# A nanobody against a DUF6455 family protein

The target is a DUF6455 family protein from Phyllobacteriaceae: MGNLADRIGAKARNMSEMFEQCGVAPTALAMDRLGFTLAAAARSCMLCPAEKECRLWLDLQGSAGRADPPSFCPNAGRIHRARELAL

The starting nanobody, numbered sequentially along its chain: QVQLVESGGGLVQAGDSLRLSCAASGRDFSFAVTAWFRQAPGKEREFVAAIKGLSDKTYYADSVRGRFTISKDNAKNTVNLRMNSLKSEDTAIYYCAAVRRGQYYDAEDPNSLSYWGQGTQVTVSS

All structures and binding outcomes here are computed predictions, and none has been checked by experiment.

## CDR2 at the target's E20 and G62

Does the binder mutation L54F weaken the interaction with the target?

Prediction: No, the interaction tightens. Leucine rests against the target's S16 and E20, with a backbone hydrogen bond to E20. Phenylalanine keeps these contacts and also reaches P26 and T27, which probably explains the gain. Nearby, the binder's G53 gains a backbone hydrogen bond to E20, although its K57 comes close to the target's similarly charged R55. L54F enters the parent sequence, the best design so far, on which each new mutant is built.

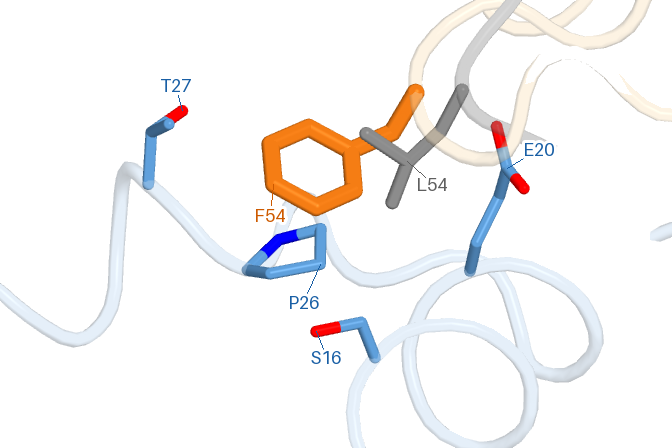
L54F beside target S16, E20, P26 and T27, with the old side chain gray, the new one orange and target residues blue. These views use one predicted model apiece and draw its polar contacts as dashes; some don't hold up in repeat predictions, and the text doesn't count them.

If Y59R were the only difference from the parent sequence, would binding remain the same?

Prediction: No, it would decrease sharply. Y59 lies against the target's G62 and S63 and hydrogen-bonds to the G62 backbone. With arginine, no reliable bound arrangement emerges. A flexible, charged chain may be a poor substitute for a broad ring on this loop.

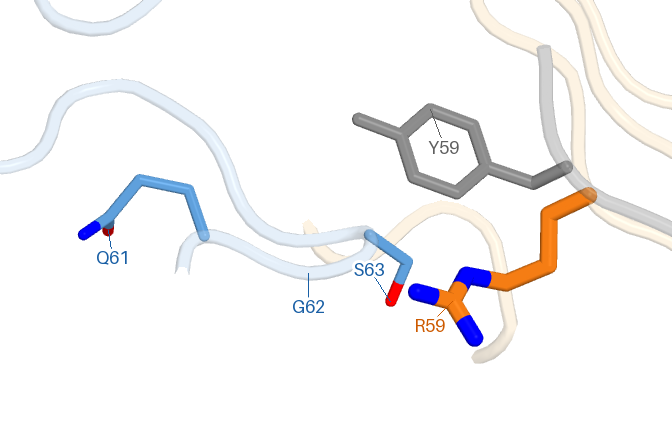
Y59R beside target Q61, G62 and S63.

Which direction does the affinity move with Y59H?

Prediction: Steeply downward. Histidine keeps a ring, yet the binder cannot be placed with confidence. The smaller side chain may be unable to cover the target's G62 and S63 while also reaching the backbone.

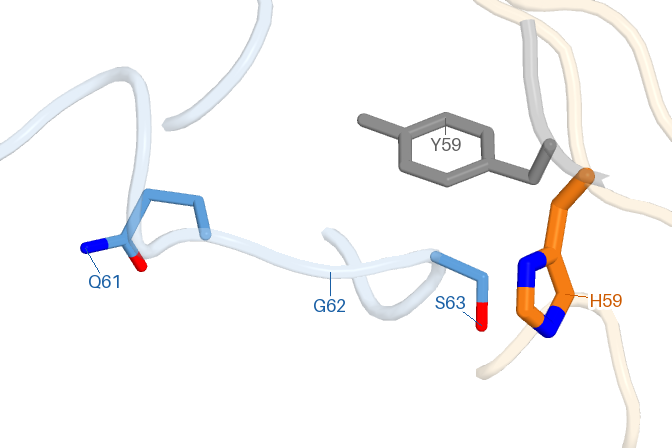
Y59H with target Q61, G62 and S63.

## CDR3 along the target's A64 to R66

Does Q103R weaken the interaction?

Prediction: Yes, it does. Glutamine and arginine both only graze the target's R66, so the contacts do not explain the loss. Repulsion between the positive charges is one possibility.

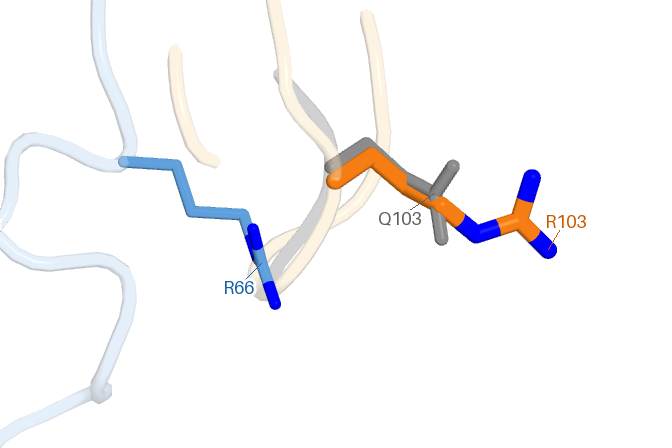
Q103R near target R66.

With Y105Q as the only change, would binding stay the same?

Prediction: No, it would fall greatly. Y105 covers the target's A64 and G65, and its backbone hydrogen-bonds to that of G65. The mutant has no dependable placement. Since glutamine could offer the same backbone bond, the likelier loss is the ring's packing over these small residues.

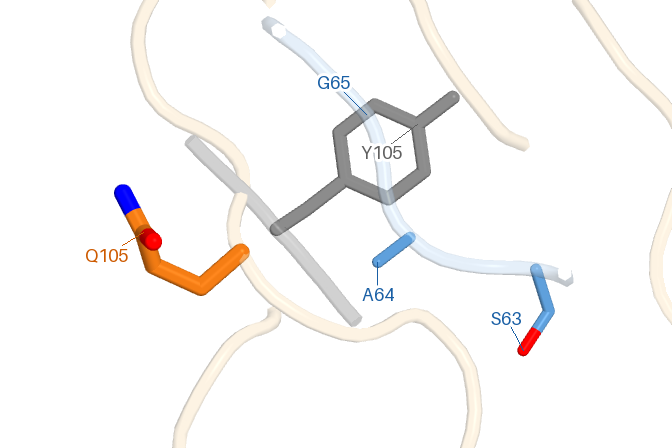
Y105Q laid onto the parent's pose, with target S63, A64 and G65.

Which way does Y104F move the affinity?

Prediction: Nowhere much; it stays about level. Tyrosine leans on the target's R66, whereas phenylalanine just brushes G65 and R66. The hydroxyl appears dispensable, but removing it brings no advantage, and the parent sequence keeps Y104.

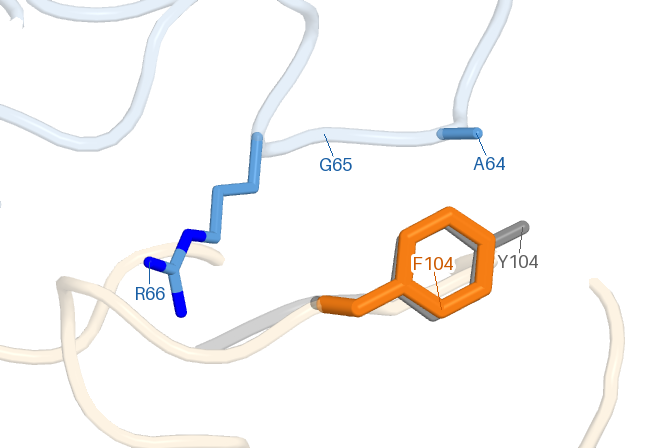
Y104F beside target A64, G65 and R66.

## CDR2 on the target helix bearing E20

Does S55H loosen the binder's hold on the target?

Prediction: Yes, the interaction weakens. Serine hydrogen-bonds to the target's E20 through both side chain and backbone, while histidine rests on E17 instead. The binder's G53 and F54 also lose their backbone bonds to E20, and F54 leaves P26.

New contacts form: the binder's K52 meets the target's S63 and A64, and its R101 makes a salt bridge with E20. These apparently fail to replace the close fit around the carboxylate that a small serine allows.

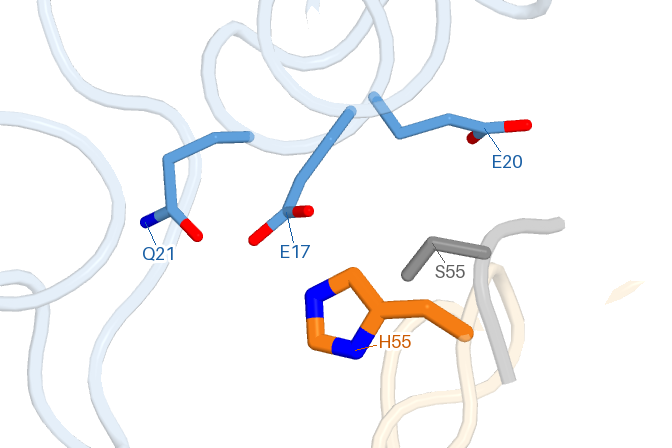
S55H with target E17, E20 and Q21.

If F54Q were the sole mutation, would binding be unchanged?

Prediction: No, it would drop a long way. F54 spreads over the target's S16, E20, P26 and T27, but glutamine yields no trustworthy complex. Both leucine and phenylalanine are accommodated, which suggests that this patch needs a hydrophobic partner.

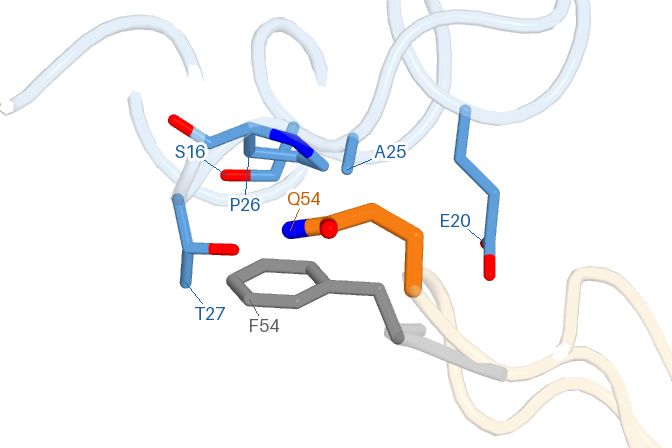
F54Q laid onto the parent's pose, with target S16, E20, A25, P26 and T27.

## The target loop around S63

Where does the affinity go with A107T?

Prediction: Downward. A107 sits against the target's S63, their backbones joined by a hydrogen bond. Threonine's branched side chain may crowd so close an approach, though the mutant's position is too uncertain to show this.

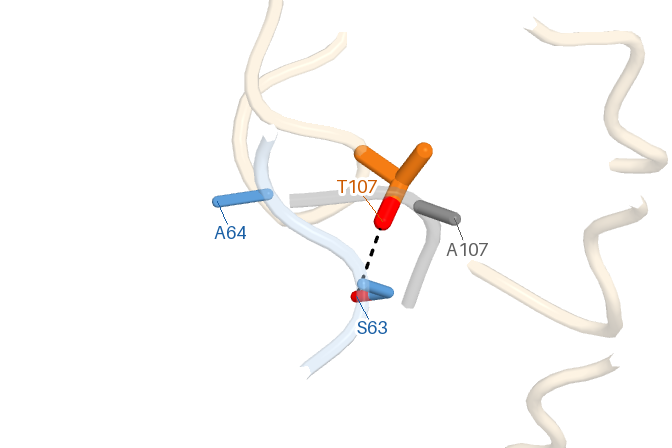
A107T beside target S63 and A64.

Does Y59N weaken the interaction?

Prediction: Yes, severely. Asparagine can form hydrogen bonds, but it probably lacks the reach and surface that tyrosine brings to the target's G62 and S63. How this mutant would dock is unresolved.

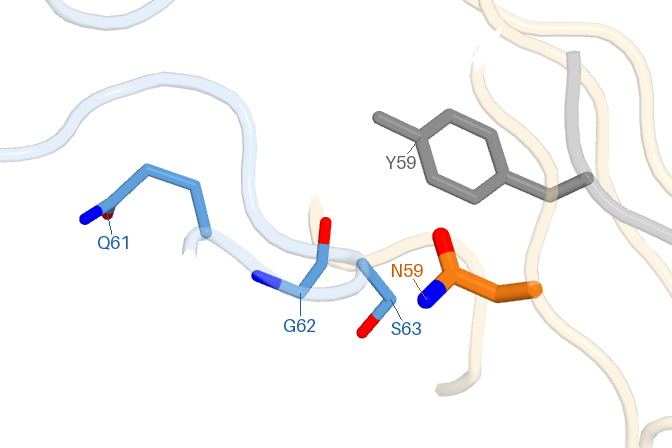
Y59N near target Q61, G62 and S63.

Would binding remain the same with E108Y alone?

Prediction: No, it would decrease greatly. E108 hydrogen-bonds to the target's S63, and tyrosine leaves the complex poorly defined. A carboxylate is a good acceptor, and a bulky ring may not fit in its place.

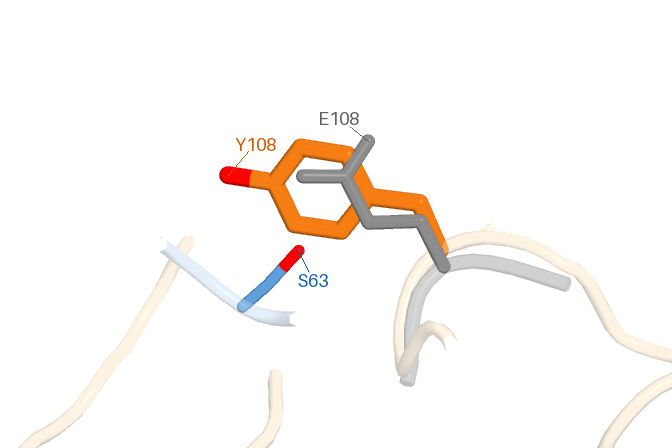
E108Y beside target S63.

In which direction does Y59Q shift the affinity?

Prediction: Downward, though less than the earlier mutations at this position. Again, no convincing arrangement replaces tyrosine's contacts with the target's G62 and S63. Taken together, these mutants suggest that hydrogen-bonding ability is not enough without tyrosine's size and shape.

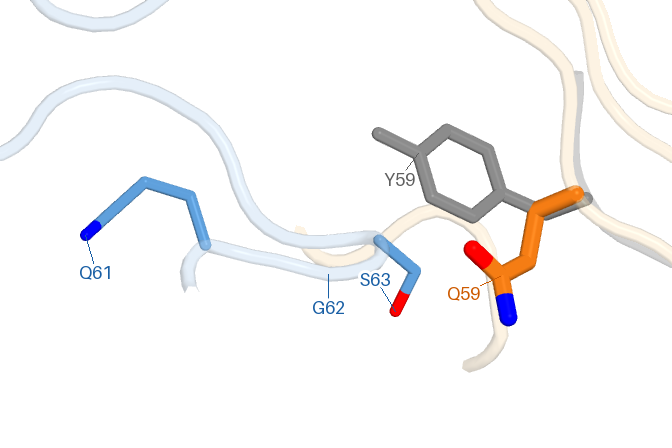
Y59Q with target Q61, G62 and S63.

## The target's charged E20 and R66

Is the interaction weakened by S55K?

Prediction: Yes, by a wide margin. Lysine might seem a natural partner for the target's acidic E17 and E20, yet the mutant finds no well-defined position. As with histidine, the likely cost is serine's short-range hydrogen bonding to E20.

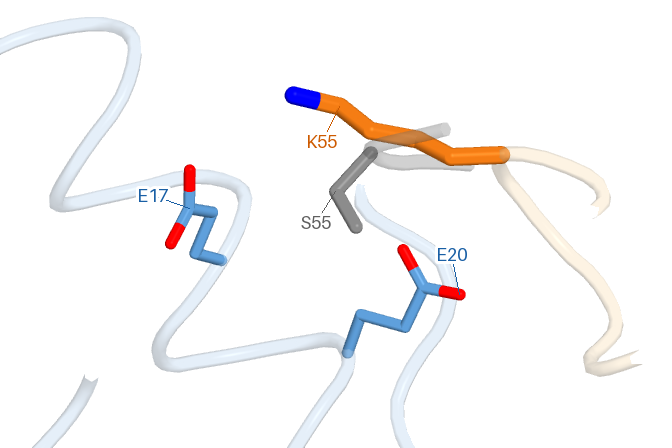
S55K beside target E17 and E20.

If only Y104D separated a mutant from the parent sequence, would binding hold steady?

Prediction: No, it would decrease. Aspartate still touches the target's R66 and even adds a salt bridge, so the contacts alone do not account for the result. Since phenylalanine is tolerated, a ring may matter more than a charge, which is costly to take out of water.

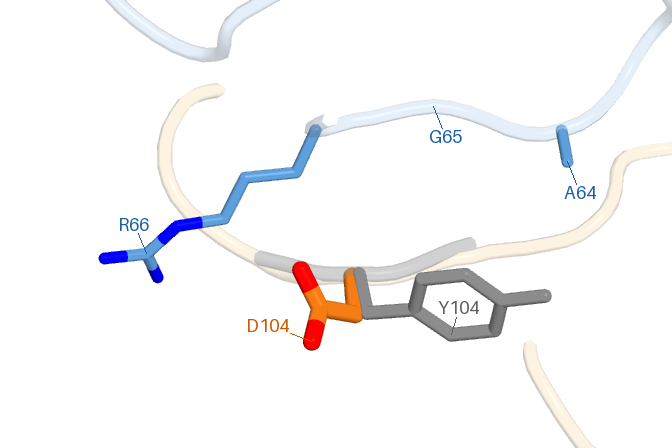
Y104D with target A64, G65 and R66.

## The target surface around G23 to P26

Which direction does the affinity take with R101Y?

Prediction: Strongly upward. Arginine rests only on the target's A25. Tyrosine lies across E20, G23, V24, A25 and P26 and hydrogen-bonds to E20. Its ring probably suits this largely nonpolar stretch, enough to outweigh the lost bond between the binder's E108 and the target's S63. R101Y joins L54F in the parent sequence.

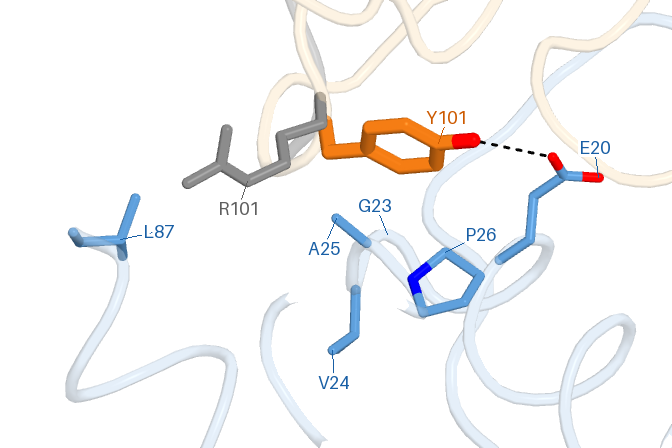
R101Y among target E20, G23, V24, A25, P26 and L87.

Does F54L, a return to the starting residue, weaken the interaction?

Prediction: No, the interaction is essentially unaffected. In this background, either residue contacts the target's S16, E20 and P26 and keeps the backbone bond to E20. With the binder's Y101 present, leucine now reaches P26, which may erase phenylalanine's earlier advantage. A mutation's value can depend on its neighbors. The parent sequence retains F54.

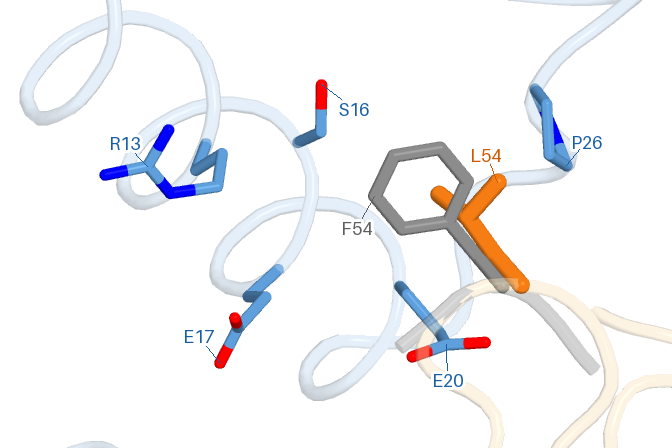
F54L beside target R13, S16, E17, E20 and P26.

If G102L were the only difference from the parent sequence, would binding remain the same?

Prediction: No, it would increase. Glycine makes backbone hydrogen bonds to the target's G23 and R66. Leucine keeps the G23 bond, gives up the R66 bond and settles against R83, A86 and L87, and this added nonpolar packing is the likely benefit. Elsewhere, the binder's E108 regains its bond to the target's S63, while Y101 no longer presses on E20. G102L is carried forward.

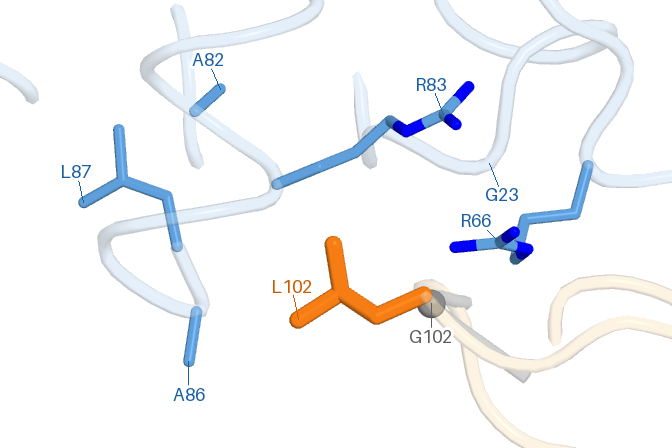
G102L among target G23, R66, A82, R83, A86 and L87.

## The whole interface

The best design overall combines L54F, R101Y and G102L, and is predicted to bind far better than the starting nanobody, with a confidently modelled interface.

Its sequence is: QVQLVESGGGLVQAGDSLRLSCAASGRDFSFAVTAWFRQAPGKEREFVAAIKGFSDKTYYADSVRGRFTISKDNAKNTVNLRMNSLKSEDTAIYYCAAVRYLQYYDAEDPNSLSYWGQGTQVTVSS

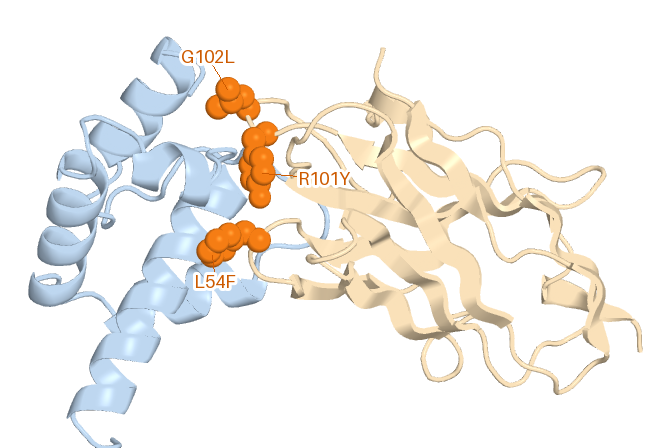
The final complex, with the target pale blue, the binder pale orange and the side chains changed by L54F, R101Y and G102L as orange spheres.

What, then, does this target want from a binder? At its E20 helix, the predictions favor a close-fitting CDR2, with the backbone of binder residues 53 to 55 and the small S55 side chain hydrogen-bonding to E20. Position 54 does best with a hydrophobic residue, and phenylalanine and leucine serve about equally once Y101 is present.

Along the target's G62 to R66 loop, they favor keeping the binder's tyrosines at 59 and 105, an aromatic ring at 104, a small alanine at 107 and glutamate at 108. They also reward filling thinly covered surface from CDR3: tyrosine at 101 over the target's G23 to P26, and leucine at 102 against its R83, A86 and L87.

The predictions argue against replacing the binder's rings with charged or smaller polar side chains, adding bulk at 55, 107 or 108, and placing arginine at 103 near the target's R66. Nor do they reward opposite charges for their own sake, as S55K and Y104D illustrate. On this surface, they favor close packing that preserves the hydrogen bonding around the target's E20.